# Mutations in a minibinder against peptidoglycan-associated lipoprotein

Target, peptidoglycan-associated lipoprotein from Alphaproteobacteria (possibly a single domain): MEDMDTQESLDAASEASLIYFGYDRYDLSSDARTGLQAQASWLQAHSSVKVTVEGHCDERGTREYNLALGDRRANSVKNYLVALGIDPSRIHTVSYGKERPAVTGTGATSWSMNRRGYTRVN

Starting binder, 66 residues: SAEELSKIFRKEVKKMSKNVLLNFASIVLDAVEEALEEGDNITDDKIGGYLKSDIEFLKKALEKYQ

The starting binder covered two neighbouring patches of the target. Its second helix and the preceding loop lay around target Tyr20, a strand residue, and reached the polar Glu15, Ser29 and Asp31. Its first helix met target Val103, Gly105 and a helix bearing Thr109, Ser112 and Met113, while binder Phe24 bridged the two patches. All structures and changes in binding described here were computed, not measured.

Round 1. Ile55→Asn likely made a far poorer binder than the running best, at this point the starting design. Ile55 sat in the binder's third helix without steady target contact, yet the variant could not be placed confidently on the target. No lost contact explained this; a polar side chain may have disturbed the binder's own hydrophobic packing. Ile55 was kept.

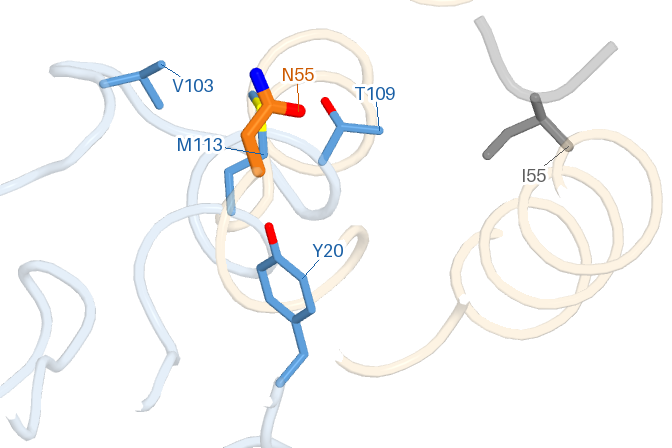
Ile55→Asn, with the variant laid onto the earlier pose, showing the old side chain in gray, the new one in orange and target Tyr20, Val103, Thr109 and Met113 in blue. Dashes in these pictures mark polar contacts in a single prediction; the text goes by what most predictions agree on, which may be fewer bonds.

Round 2. When the binder carried Leu5→Val, Glu12→Thr and Ile27→Thr, its affinity was predicted to rise. In the first helix, Val5 touched target Val103 and Ser110 instead of Gly105, and Thr12 only grazed target Tyr20 and Met113, where glutamate had rested against Met113. In the second helix, Thr27 preserved the packing against target Tyr20, Phe21 and Gly22 and added a backbone hydrogen bond to Arg115. No single mutation could be credited, and all three entered the running best.

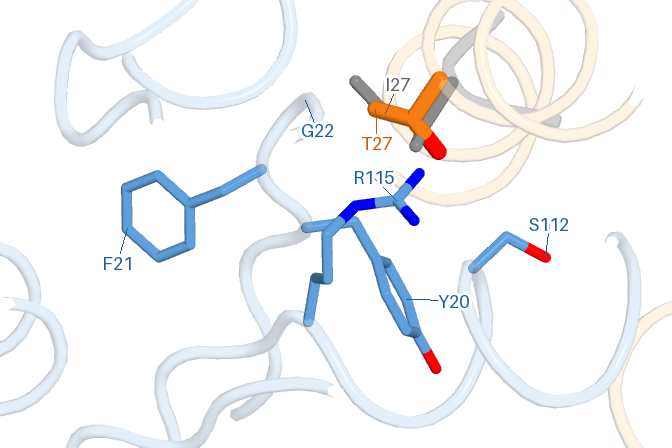
Ile27→Thr beside target Tyr20, Phe21, Gly22, Ser112 and Arg115.

Round 3. In the modelled complex, Ala31→Glu was an affinity-enhancing change. Alanine at this second-helix position had touched only target Ala108. Glutamate kept that contact, reached target Trp111 and formed salt bridges with Arg60 and Arg115, suggesting that a longer, acidic side chain suited this basic patch. Glu31 was carried forward.

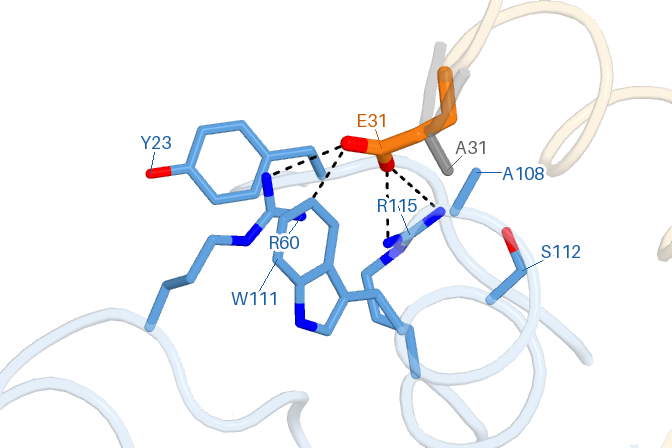
Ala31→Glu with target Arg60, Ala108, Trp111 and Arg115.

Round 4. With Phe24→Ile in place, the binder was predicted to underperform the running best by a wide margin. Both side chains reached from the second helix to target Tyr20, Ser112 and Met113. Binder Thr27 gained a hydrogen bond to target Ser112, while binder Ile8 lost touch with Met113. A branched side chain probably filled the space less well than a flat ring. Phe24 stayed.

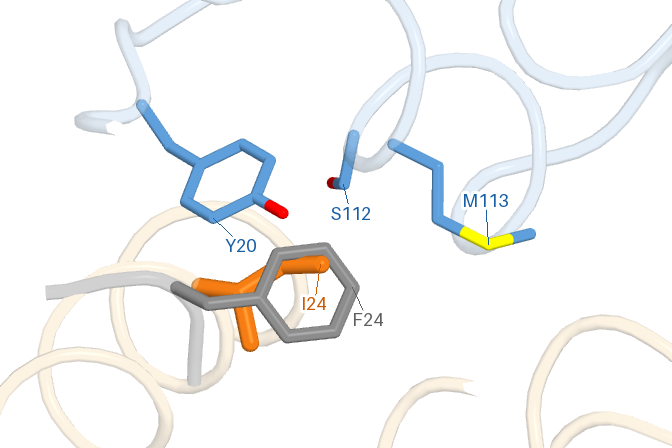
Phe24→Ile among target Tyr20, Ser112 and Met113.

Round 5. Tyr50→Phe likely gave a far better binder than the running best. The tyrosine, in a binder loop, had made no lasting target contact, whereas phenylalanine settled against target Ala108, Thr109 and Ser112. Removing the hydroxyl plausibly made the ring easier to bury there. Binder Val5 also gained target Thr109, although Glu31 lost its contacts with target Arg60, Ala108 and Trp111. This variant became the running best.

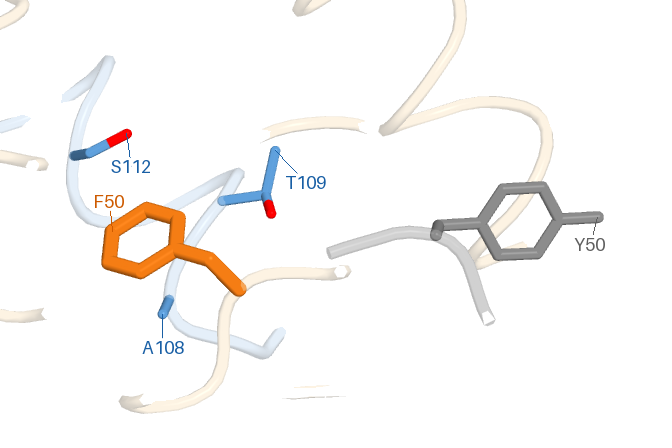
Tyr50→Phe near target Ala108, Thr109 and Ser112, with the old binder laid onto the new pose.

Round 6. When the binder carried Phe50→Leu, its predicted affinity fell sharply. Leucine still met target Ala108 and Thr109 but no longer reached Ser112, and the restored salt bridge from binder Glu31 to target Arg60 did not compensate. Hydrophobicity alone seemed insufficient without the ring's size and shape. Phe50 was retained.

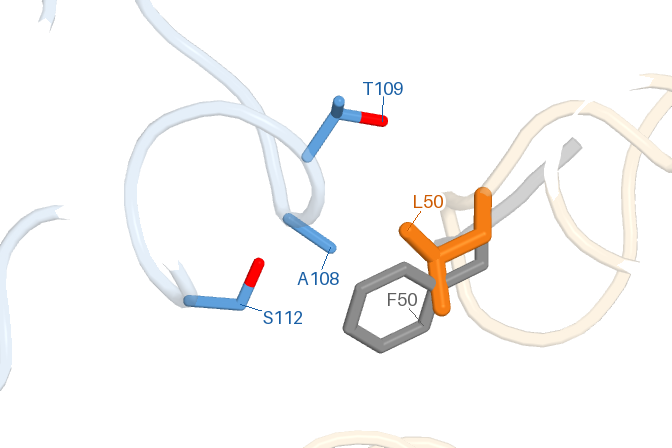
Phe50→Leu beside target Ala108, Thr109 and Ser112.

Round 7. Lys18→Arg was computed to be a roughly affinity-neutral change. Either side chain at this second-helix position only brushed target Glu15, so exchanging one positive charge for another presumably mattered little. Binder Asn19 lost its backbone hydrogen bond to Glu15 at no evident cost. The mutation was not adopted.

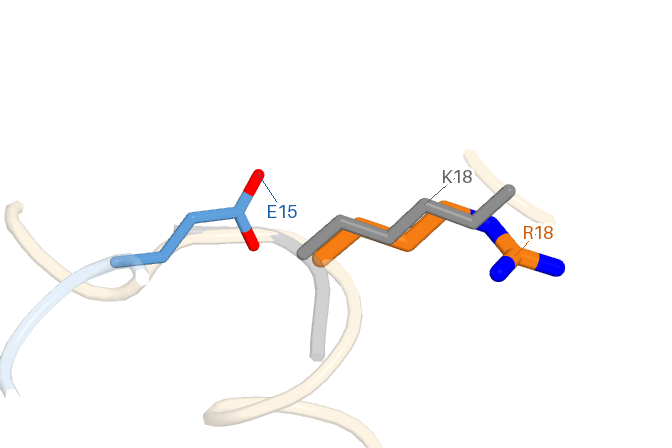
Lys18→Arg near target Glu15.

Round 8. With Ser17→Asp in place, the binder appeared to match the running best in predicted binding. This loop serine had hydrogen-bonded to both the backbone and the side chain of target Glu15, while aspartate merely rested against it. Binder Thr12 also lost contact with target Met113. The serine's bonds may have added little because water could replace them. Ser17 remained.

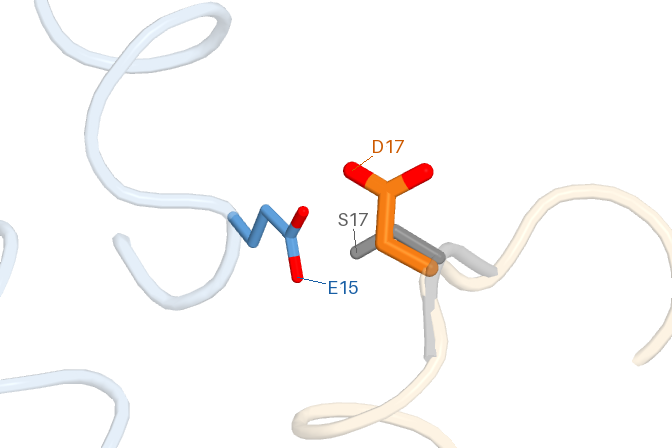
Ser17→Asp next to target Glu15.

Round 9. Val5→Asp likely left the binder on par with the running best. Valine had packed against target Thr109 and Ser110, whereas aspartate only skimmed these and Thr104. Binder Val20 gained target Ala16, but binder Ser17 and Asn19 each lost a hydrogen bond to Glu15, and Asn19 left target Thr34. Position 5 was probably exposed enough to tolerate a charge. Val5 was kept.

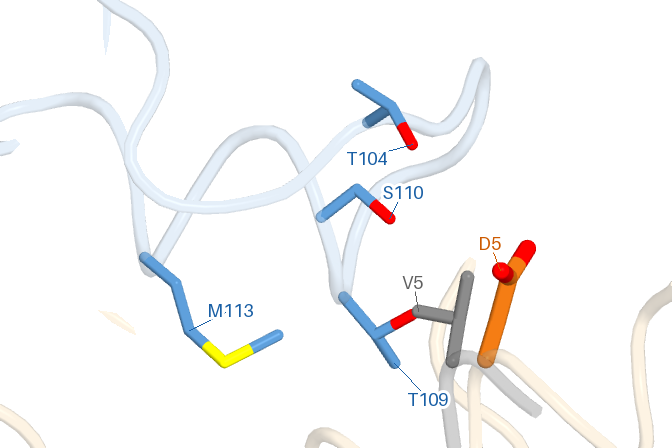
Val5→Asp with target Thr104, Thr109, Ser110 and Met113.

Round 10. When the binder carried Phe24→Tyr, its affinity was expected to hold about steady. Tyrosine maintained the contacts with target Tyr20, Ser112 and Met113 and added a hydrogen bond to Ser112. Binder Ile8 lost target Met113, as in round 4, which pointed to the missing ring as the likelier cause of that earlier decline. The running best was unchanged.

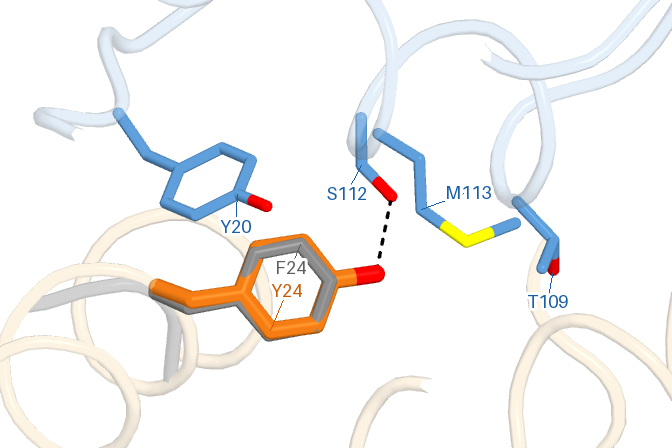
Phe24→Tyr among target Tyr20, Thr109, Ser112 and Met113.

Round 11. Together, Phe9→Leu, Gly49→Ala and Phe50→Val were predicted to be strongly affinity-reducing. In the first helix, Leu9 held target Met113 but lost Thr109. In the loop, Ala49 gave up glycine's faint contact with target Ala108 and Thr109, and Val50 kept none of phenylalanine's packing. New contacts from binder Thr27 and Val28 to that target helix did not offset the losses. Round 6 made position 50 a plausible cause, though its share was not isolated. All three were dropped.

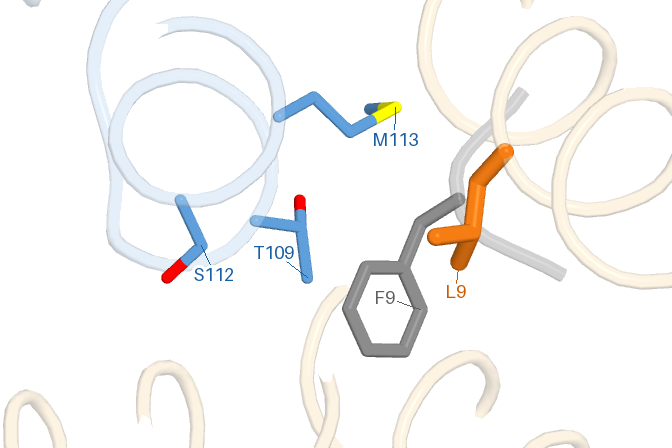
Phe9→Leu beside target Thr109, Ser112 and Met113.

Round 12. With Lys18→Asn, Leu22→His and Val28→Asn in its second helix, the modelled binder fell far short of the running best. Position 18 still grazed target Glu15, and position 22 still lay against target Asp31. Asn28 exchanged valine's light touch on target Ser112 for a hydrogen bond to Arg115, while binder Glu31 lost its salt bridge to that arginine and binder Asn19 loosened its hold. Competition for Arg115 was possible, but the effects could not be separated. None was kept.

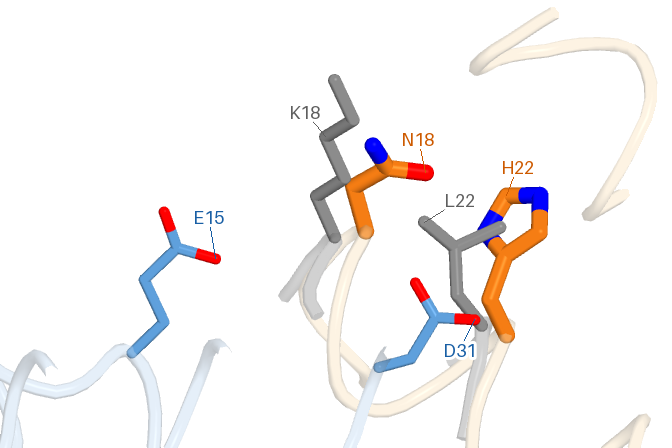
Leu22→His and Lys18→Asn with target Glu15 and Asp31.

Round 13. Asn19→Ser, Val20→Phe and Glu31→Tyr, all in the second helix, likely made a much poorer binder than the running best. Asn19 had hydrogen-bonded to target Glu15 and touched Thr34, Val20 had lain against target Glu15 and Tyr20, and Glu31 had paired with target Arg115. The variant had no reliable bound arrangement, so crowding at position 20 and lost polar contacts remained guesses. The set was discarded.

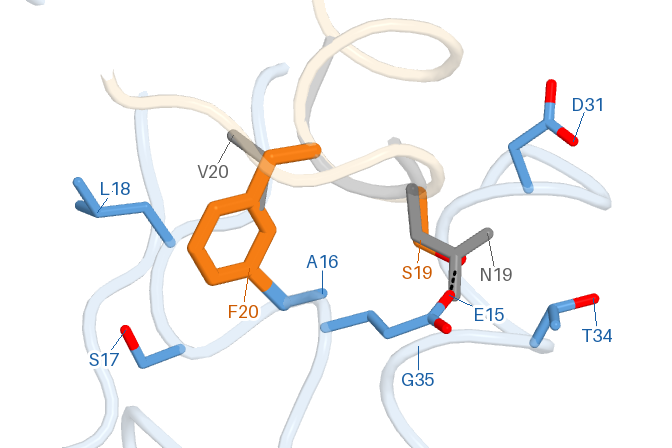
Val20→Phe and Asn19→Ser near target Glu15, Ala16, Leu18, Asp31 and Thr34.

Round 14. When the binder carried Phe9→Thr, Asn23→Gln and Glu31→Asp, its computed affinity dropped steeply. Thr9 still touched target Thr109 and Met113, with a much smaller side chain. In the second helix, Gln23 kept the hydrogen bond to the backbone of target Tyr20 and added contact with Ile19, but lost the bond to Ser29. The shorter Asp31 scarcely reached target Arg115 and made no salt bridge. Any of these could have contributed, and none was carried forward.

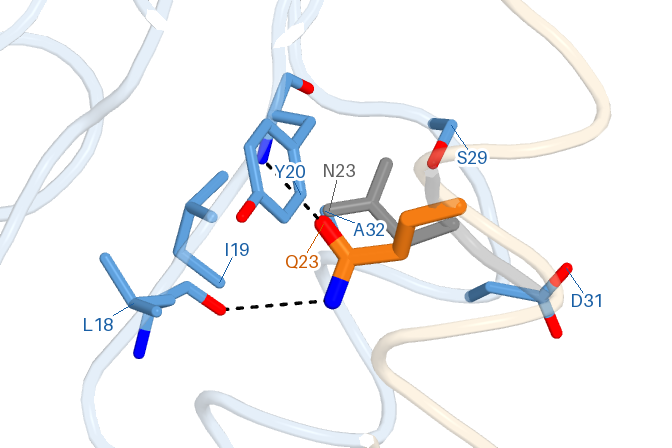
Asn23→Gln among target Ile19, Tyr20, Ser29, Asp31 and Ala32.

Round 15. In the modelled complex, Phe50→His was a strongly affinity-reducing change. Histidine made no stable contact where phenylalanine had covered target Ala108, Thr109 and Ser112, although binder Glu31 regained target Arg60 and Ala108. As with the original tyrosine, a more polar ring seemed ill suited to this surface. Phe50 stayed.

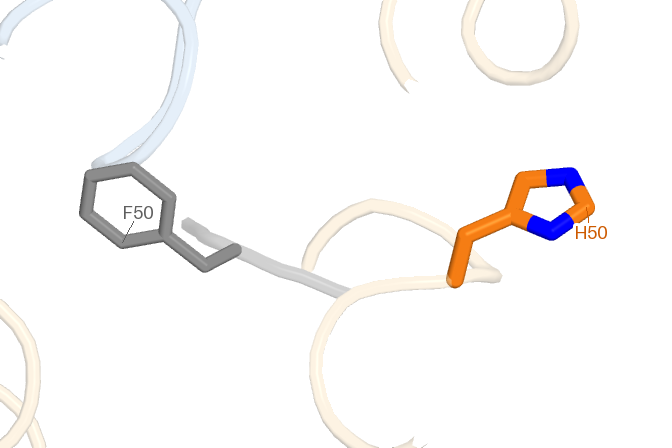
Phe50→His, with the old binder laid onto the new pose and no target residue close enough to draw.

Round 16. With Phe50→Asn in place, the binder was predicted to trail the running best by a large margin. Asparagine also lost the ring's packing, probably being too small and polar. Binder Val5 left target Thr109 and Ser110, and Asn23 left target Asp31; added contacts from binder Thr27 and Glu31 did not make up the difference. Phe50 was again retained.

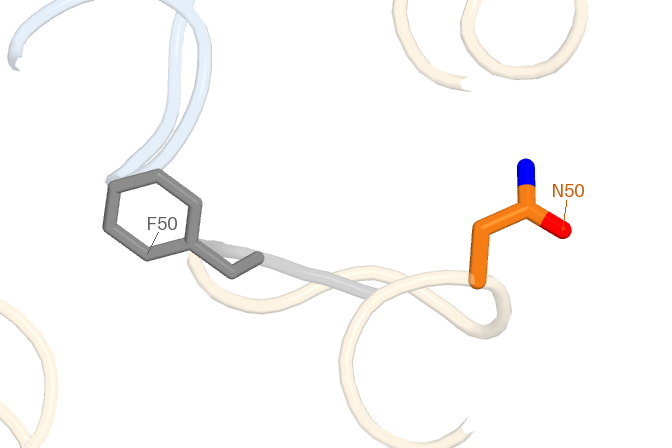
Phe50→Asn, with the old binder laid onto the new pose and no target residue within drawing range.

Round 17. Met16→Trp likely gave a poorer binder than the running best. Both side chains leaned on target Tyr20 from the binder's loop. Binder Asp54 gained a hydrogen bond to target Thr109, but Ser17 and Asn19 each lost one to target Glu15, and Ile8 lost target Met113. The bulky indole may have shifted the loop and its neighbours. Met16 was kept.

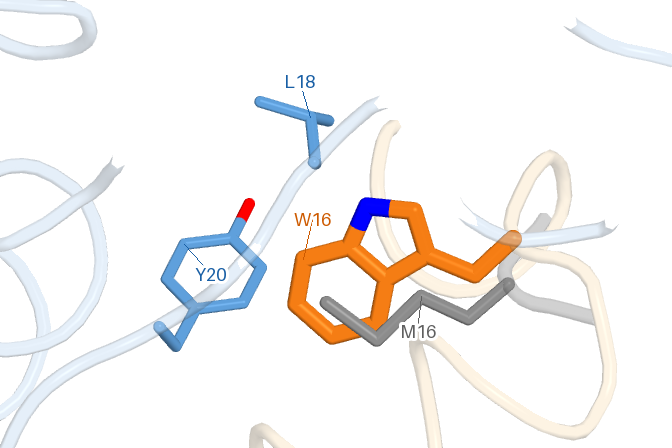
Met16→Trp beside target Leu18 and Tyr20.

The best design overall came from round 5 and carried Leu5→Val, Glu12→Thr, Ile27→Thr, Ala31→Glu and Tyr50→Phe. It was predicted to bind far better than the start, with a confidently modelled interface.

Final binder: SAEEVSKIFRKTVKKMSKNVLLNFASTVLDEVEEALEEGDNITDDKIGGFLKSDIEFLKKALEKYQ

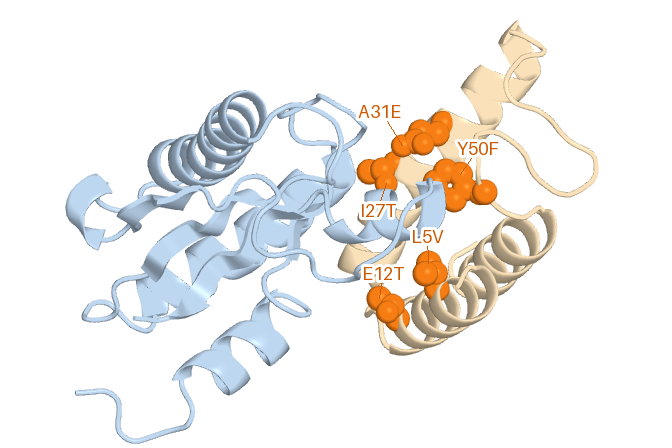
The whole final complex, with the target in pale blue, the binder in pale orange and side chains that differ from the start as orange spheres.

The predictions favored two aromatic anchors on the binder. Position 50 needed phenylalanine against target Ala108, Thr109 and Ser112, with tyrosine, leucine, histidine and asparagine all far behind. Position 24, between target Tyr20 and Met113, accepted phenylalanine or tyrosine but not isoleucine. Glutamate was preferred to alanine at position 31, facing target Arg115.

The favored design also placed hydrophobic Ile8 and Phe9 against target Met113, set Val20 and Thr27 against target Tyr20, and used Asn19 and Asn23 for hydrogen bonds, although none of these was tested alone. Binder positions 5, 17 and 18 tolerated the single mutations tried. The predictions argued against shrinking either anchor, adding polarity at position 50, enlarging Met16 to tryptophan, or replacing Ile55 with asparagine even though it made no steady contact with the target.